Engineering a nanobody against a nuclear transport factor 2 family protein

An arginine projects from a helix of the target, a nuclear transport factor 2 family protein from Nocardioides, placing a positive charge beside a largely hydrophobic patch. The nanobody considered here is modelled against this site. All structures and binding outcomes are computational estimates, and none has been measured.

Target sequence: MDPHAPGPRSEAVLRRYAAALDARDWHDLAGCLAPDFTSLLVHTGERFDALGHVALTRDYPGAWRVTLEDVVTDGVRAAGRARVTDGASTFHVALFATVGGDALVELVEVWTESEQPPPDRST

Starting nanobody: QVQLVESGGGLVQSGDSLRLSCTASGRISNLLRVGWYRQAPGKRRELVADIGYFGGTKYADSVKGRFTISRDNTKDTVYLQMNSLKPEDTAVYYCNAFAVTDVSDYWGKGTQVTVSS

Predicted complex (target, then binder):
């Protein structure tokens, strides 16, 4: 391995995507997406192109913070786990990203429901 | 490439109404957002209102209840209805749009709104 080579491309693109999302930098977010980008929200079955995906994200109400907590990659694909919170509600999302060049070509998202106290398991 | 042309500015009295129009050279329904910013002398350009791809609207607190943004996709035009105008609304009003596939903002040349007391 070349010690001066950048790290796995899919991880770098996914981290840039998450950072742009957290910063609400719609210019940077759009720049993370390939022209033929598609997304799937598994929990609703919805599919979007780049325009629809950015619009959905921008138009979602609230002051959400996004923290990418873990990433695994095979170089081309990355799977990430992110925490999304406005201080009152917290969600967790699994992100399955495929990259081409320096941009996301596909993003599949699996969202939890809002975080809840653990159930009582004492009986 | 998108070109944006504003119209409808002018000189009015406090309490009057104006309607601004912004007509796009391309399909406005293909844009992430189209909206209005304003800039008074010596101040930063600030968001007034915009309308998003899914039709959601945002307004600056200073104009809520007085201004209404709308769009007509058949005419590729976005409107800003400005009611109960105040001298503080005096500014150049700029149409702005963002195209995701171009990763670009587009700006009109602006139209002057002047509200006298």
């Amino acid at each position: 391995m070349d010690p001066h080579a950048p790290g796995p491309r899919s991880e770098a693109v996914l981290r840039r995507y998450a950072a742009a999302l957290d910063a609400r930098d719609w210019h940077d977010l759009a720049g993370c997406l390939a022209p033929d980008f598609t997304s799937l929200l598994v929990h609703t079955g919805e599919r979007f192109d780049a325009l629809g995906h950015v619009a959905l994200t921008r138009d979602y109400p609230g002051a959400w913070r996004v923290t990418l907590e873990d990433v695994v990659t095979d170089g081309v694909r990355a799977a990430g786990r992110a925490r999304v919170t406005d201080g009152a509600s917290t969600f967790h999302v699994a992100l399955f990203a495929t990259v081409g060049g320096d941009a996301l070509v596909e993003l599949v998202e699996v969202w939890t429901e809002s975080e809840q106290p653990p159930p009582d398991r004492s009986t | 490439q998108v070109q944006l042309v504003e119209s409808g500015g002018g000189l009015v009295q406090s309490g009057d109404s104006l309607r601004l129009s912004c007509t796009a050279s391309g399909r406005i329904s293909n844009l992430l957002r189209v909206g209005w910013y304003r800039q008074a002398p010596g101040k930063r350009r600030e968001l007034v209102a915009d309308i998003g791809y899914f039709g959601g609207t945002k307004y600056a607190d200073s104009v809520k209840g007085r201004f209404t943004i709308s769009r007509d996709n058949t005419k590729d035009t976005v409107y800003l209805q400005m009611n109960s105008l105040k001298p503080e609304d005096t500014a150049v009003y700029y149409c702005n749009a963002f195209a995701v596939t171009d990763v670009s903002d587009y700006w009109g040349k602006g139209t002057q709104v002047t509200v006298s007391s």

Numbering runs sequentially along each chain and follows no antibody scheme. Initially, binder Asp50 forms a salt bridge with that arginine, target Arg58. Binder Leu32, Tyr53, Phe54 and Val100 cover the same helix, while binder Phe98 and Val103 meet another at target His27 and Ala30. Each variant is made from the best design so far, the incumbent, and compared with it.

1. With Y53H, the complex is predicted to be more tightly bound, and this variant becomes the incumbent. In CDR2, histidine rests against target Leu51 and Ala55 just as tyrosine does, so the contacts do not explain the gain.

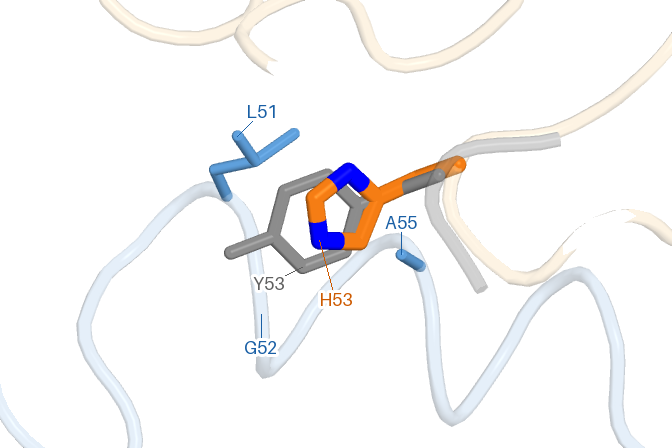
Y53H beside target Leu51, Gly52 and Ala55, with the old side chain gray, the new one orange and target residues blue. Only one of the repeated predictions is pictured each time, with dashes for its possible hydrogen bonds; the text goes by what most predictions agree on, which may be fewer bonds.

2. Of the incumbent and the F54K variant, the incumbent is by far the better predicted binder. The CDR2 phenylalanine lies on target Ala55 and Leu56, whereas the lysine variant cannot be placed reliably. A flexible, charged chain is probably a poor cover for this nonpolar surface.

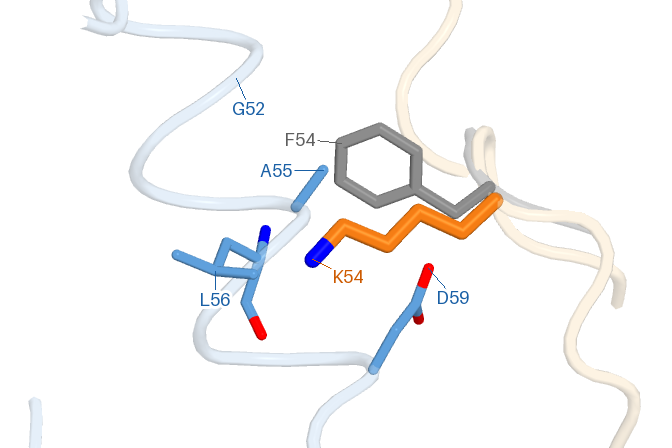
F54K, overlaid on the earlier pose, near target Ala55, Leu56 and Asp59.

3. For the F54Y variant, computed binding is far better, and the substitution is carried forward. Tyrosine keeps the packing on target Ala55 and Leu56 and the backbone hydrogen bond to Asp59, and adds packing against target Gly52 and Asp59. Target Arg58 gains a hydrogen bond from the backbone of binder Gly56, while losing contact with binder Leu32 and the like-charged Arg33. Broader packing and less repulsion may both contribute.

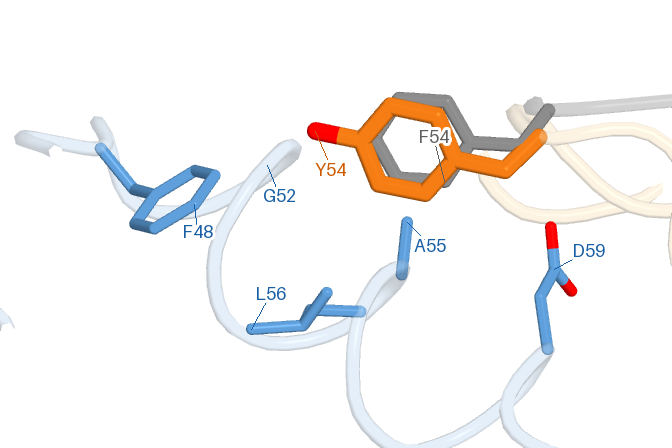
F54Y among target Phe48, Gly52, Ala55, Leu56 and Asp59.

4. Together, G52D in CDR2 and V100N in CDR3 greatly weaken predicted binding, leaving no dependable model of the complex. Binder Gly52 grazes target Arg58 and Asp59, and binder Val100 sits on target Ala50, Leu51 and Val54. Aspartate may crowd the first site, or asparagine may be too polar for the second; their effects cannot be separated.

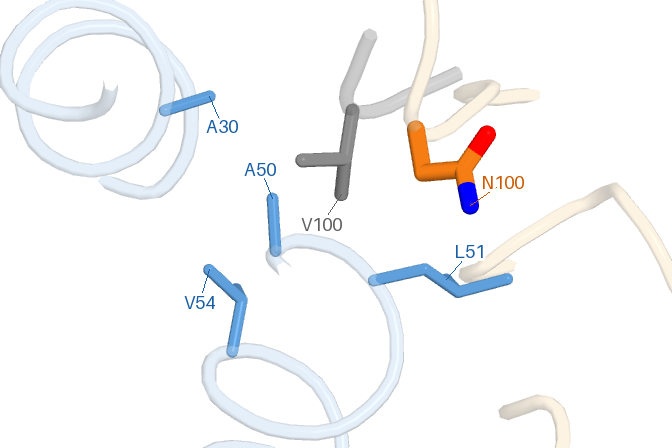
V100N, overlaid on the earlier pose, near target Ala50, Leu51 and Val54.

5. With S29T installed, the nanobody is expected to be an equivalent binder, so the incumbent stays. Either residue at this CDR1 position only brushes target Leu51, presumably leaving the added methyl group little to do.

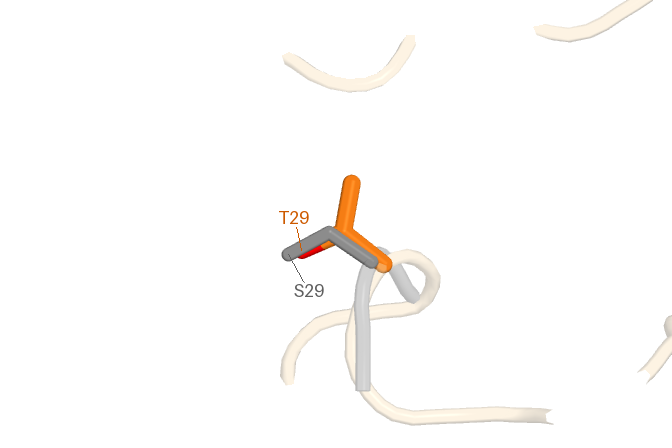
S29T, with no target residue close enough to draw.

6. With N30D, the modelled complex seems about as tightly bound, and the substitution is not kept. This CDR1 position also just skims target Leu51, before and after, and the new charge finds no partner.

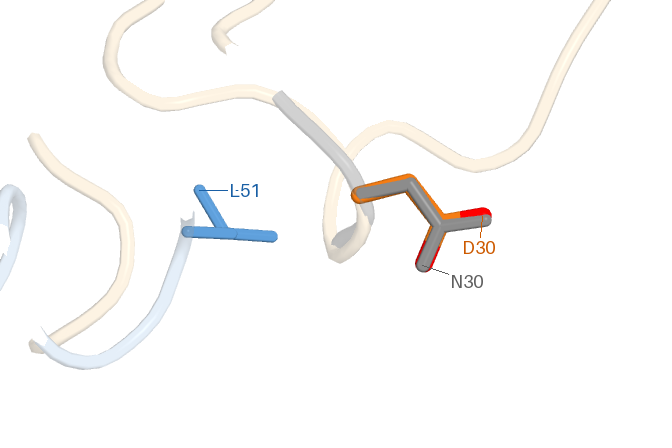
N30D beside target Leu51.

7. Between the incumbent and the D50Y variant, the prediction strongly favors the incumbent. The substitution removes the CDR2 carboxylate that pairs with target Arg58, and no convincing binding arrangement emerges. Both the lost charge and the added bulk are plausible causes.

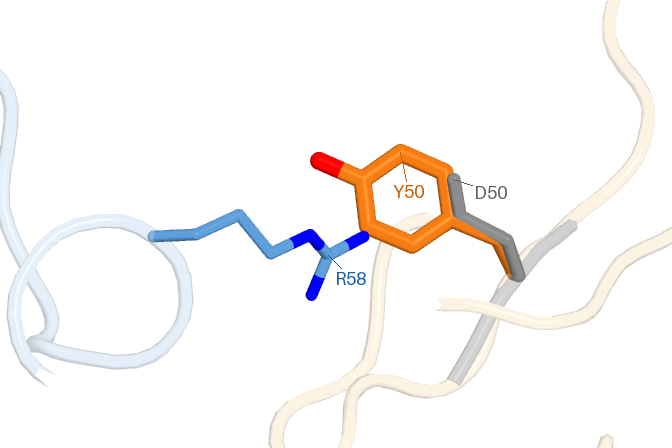
D50Y, overlaid on the earlier pose, beside target Arg58.

8. For the F98R variant, the interface is predicted to bind far worse. The CDR3 phenylalanine nestles against target Trp26, His27 and Ala30; with arginine, the nanobody's position becomes uncertain. This partly aromatic surface probably suits a neutral ring better than a charge that must shed water.

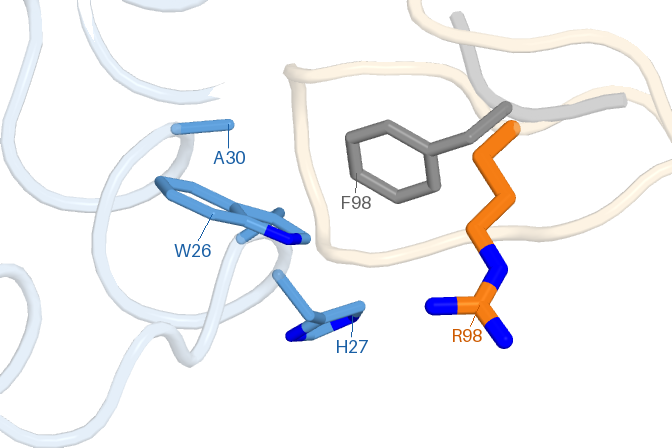
F98R, overlaid on the earlier pose, near target Trp26, His27 and Ala30.

9. G52H in the binder's CDR2 sharply weakens computed binding. Glycine lies just within reach of target Arg58 and Asp59, and the histidine variant has no trustworthy fit. Sparse contact need not mean spare room: the loop may depend on glycine's small size or backbone freedom.

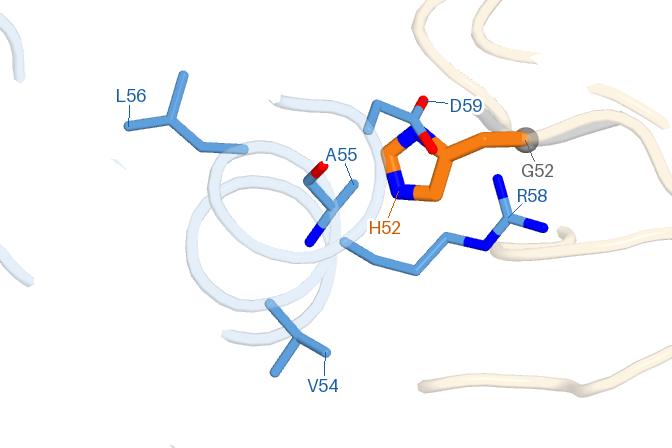
G52H, overlaid on the earlier pose, near target Ala55, Arg58 and Asp59.

10. With V100I installed, predicted affinity is about the same, and valine stays. Isoleucine keeps target Leu51 and Val54 and exchanges Ala50 for Ala30, while binder Val103 loses target Gly31. The extra carbon appears to redistribute packing without improving it.

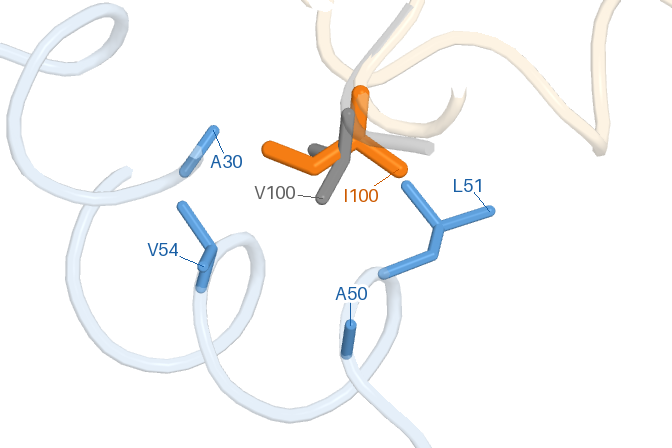
V100I among target Ala30, Ala50, Leu51 and Val54.

11. With Y54M, the complex is predicted to be much more loosely bound. Tyrosine spans target Gly52, Ala55, Leu56 and Asp59, but the methionine variant yields no reliable geometry. Taken with the lysine result, this suggests that the site prefers a flat ring and that hydrophobicity alone is insufficient.

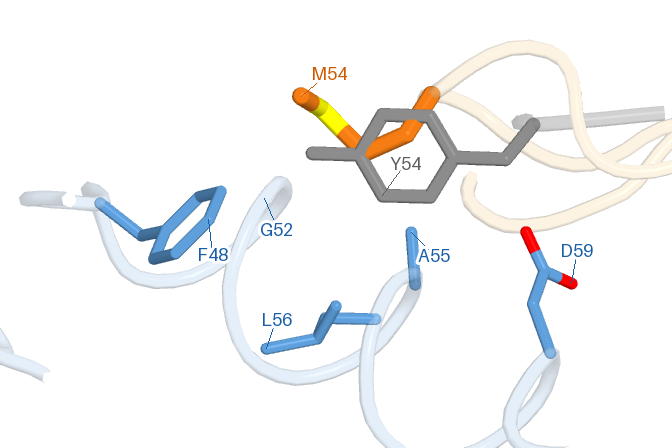
Y54M near target Gly52, Ala55, Leu56 and Asp59.

12. Of the incumbent and the variant carrying L32V and Y54F, the incumbent is expected to bind far better. In CDR1, valine loses leucine's contact with target Trp26. Phenylalanine trades packing on target Asp59 for Phe48. Target Arg58 loses its bond to binder Gly56 and again lies near binder Arg33, and a new hydrogen bond from binder Asp105 to target His27 evidently does not compensate. Reversing the third variant's substitution could account for the decline, so the cost of L32V remains unknown.

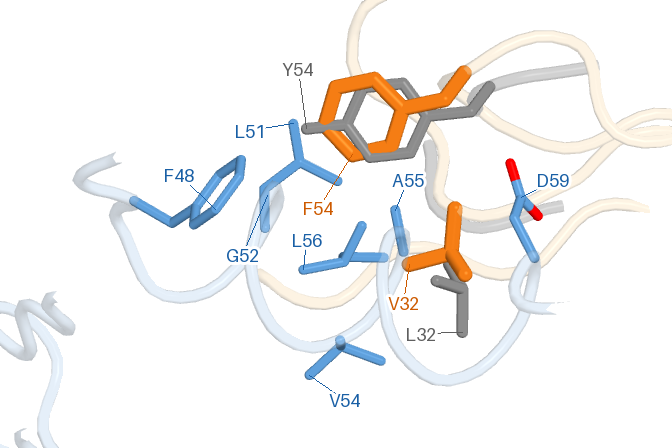
L32V and Y54F near target Phe48, Leu51, Val54, Ala55 and Asp59.

13. For the G56R variant, modelled binding is essentially unchanged, and glycine is retained. This CDR2 position gives up its backbone hydrogen bond to target Arg58, instead bonding to the backbone of target Asp59 and touching Asp59 and Pro61. Among other shifts, binder Arg33 again approaches target Arg58. The gains and losses apparently cancel.

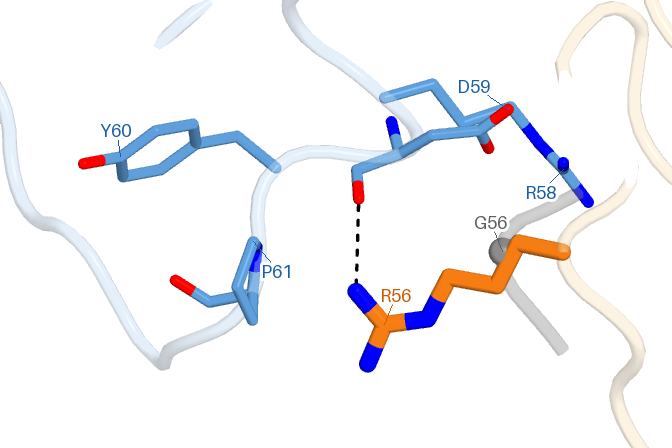
G56R beside target Arg58, Asp59, Tyr60 and Pro61.

14. The CDR2 pair D50E and G52K severely weakens predicted binding, and the variant has no well-defined placement. Glutamate keeps the charge that pairs with target Arg58 but may overreach, while lysine adds bulk and positive charge near that arginine. Every tested replacement of binder Gly52 accompanies a large loss, so glutamate cannot be judged separately.

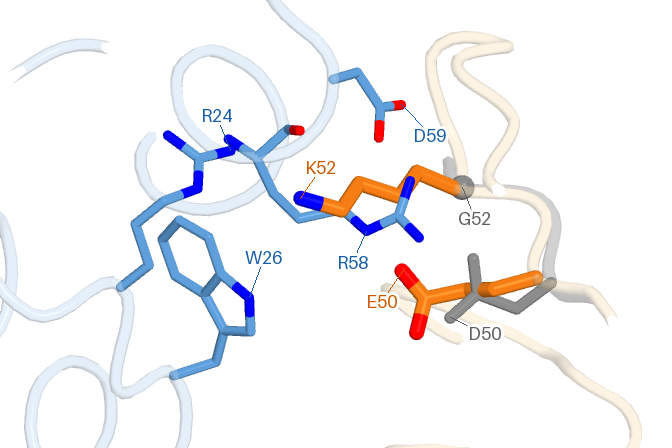
D50E and G52K, overlaid on the earlier pose, near target Arg24, Trp26, Arg58 and Asp59.

15. With H53Y and T101S installed, the nanobody is expected to be a far inferior binder, with no credible docked structure. In the incumbent, His53 contacts target Leu51 and Ala55 and bonds through its backbone to Asp59, whereas Thr101 in CDR3 has no consistent target contact. The direction agrees with the first variant, but the starting design accommodates Tyr53, so the size of the loss is unexplained.

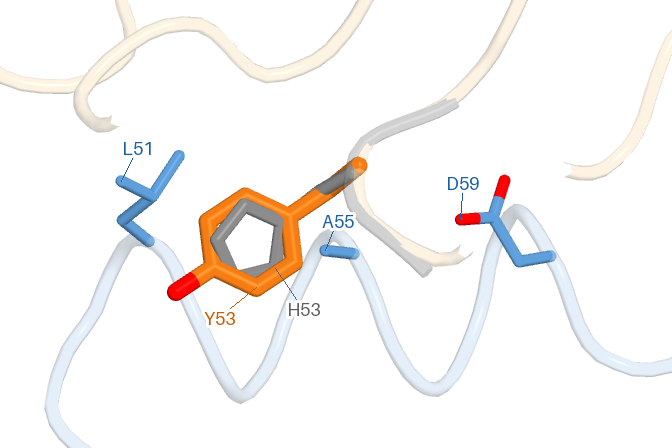
H53Y beside target Leu51, Ala55 and Asp59.

16. With V103R, the computed complex seems about as tightly bound, and the incumbent stands. This CDR3 residue stops packing on target His27 but keeps its backbone hydrogen bond there, along with contacts to target Ala30 and Gly31. The charged tip can probably remain in solvent.

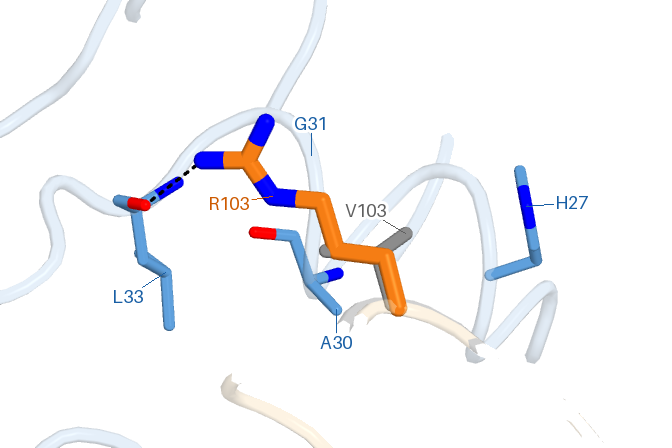
V103R near target His27, Ala30, Gly31 and Leu33.

17. Of the incumbent and the variant carrying L31F and K58E, the better predicted binder is the variant, and both substitutions are kept. CDR1 position 31 hardly reaches target Leu51 with either side chain. In CDR2, lysine makes only marginal contact with target Arg58, whereas glutamate packs against it and forms a salt bridge with target Arg24. Binder Leu32 also regains target Arg58, and binder Val103 loses target Gly31. The charge reversal is the likelier explanation, although neither substitution is tested alone.

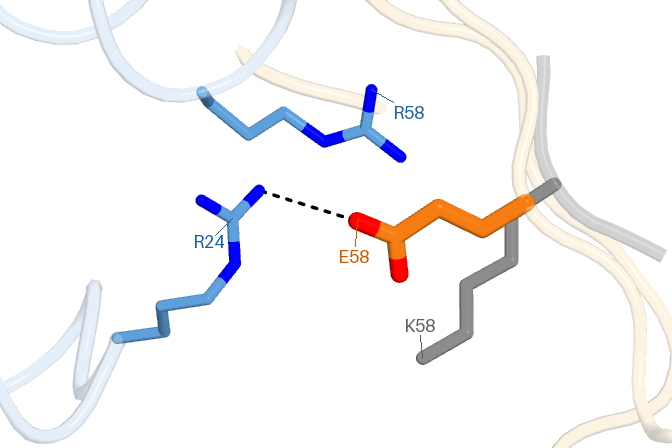
K58E with target Arg24 and Arg58.

The best design overall carries L31F, Y53H, F54Y and K58E. Its interface is modelled with confidence, and it is predicted to bind far better than the starting nanobody.

Final sequence: QVQLVESGGGLVQSGDSLRLSCTASGRISNFLRVGWYRQAPGKRRELVADIGHYGGTEYADSVKGRFTISRDNTKDTVYLQMNSLKPEDTAVYYCNAFAVTDVSDYWGKGTQVTVSS

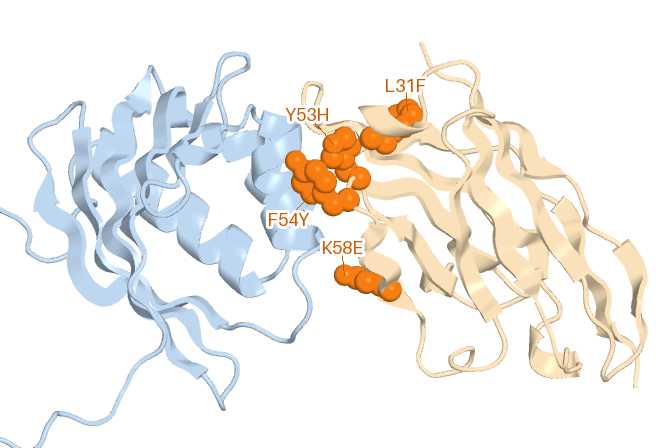
The whole final complex, with the target pale blue, the binder pale orange and side chains that differ from the start as orange spheres.

For this target, the predictions favor hydrophobic cover over the helices and acidic residues facing the arginines. On the binder, that means a ring at position 54, preferably tyrosine, with histidine at 53, phenylalanine at 98, valine or isoleucine at 100, and leucine retained at 32. Binder Asp50 and Glu58 pair with target Arg58 and Arg24 respectively, while the backbone of binder residues 53 to 56 hydrogen-bonds to target Asp59 and Arg58. The substitutions tried at binder positions 29, 30, 56 and 103 make little predicted difference. The changes to avoid are replacing binder Gly52, removing the acid at 50, and exchanging the ring at 54 or 98 for a flexible or charged side chain.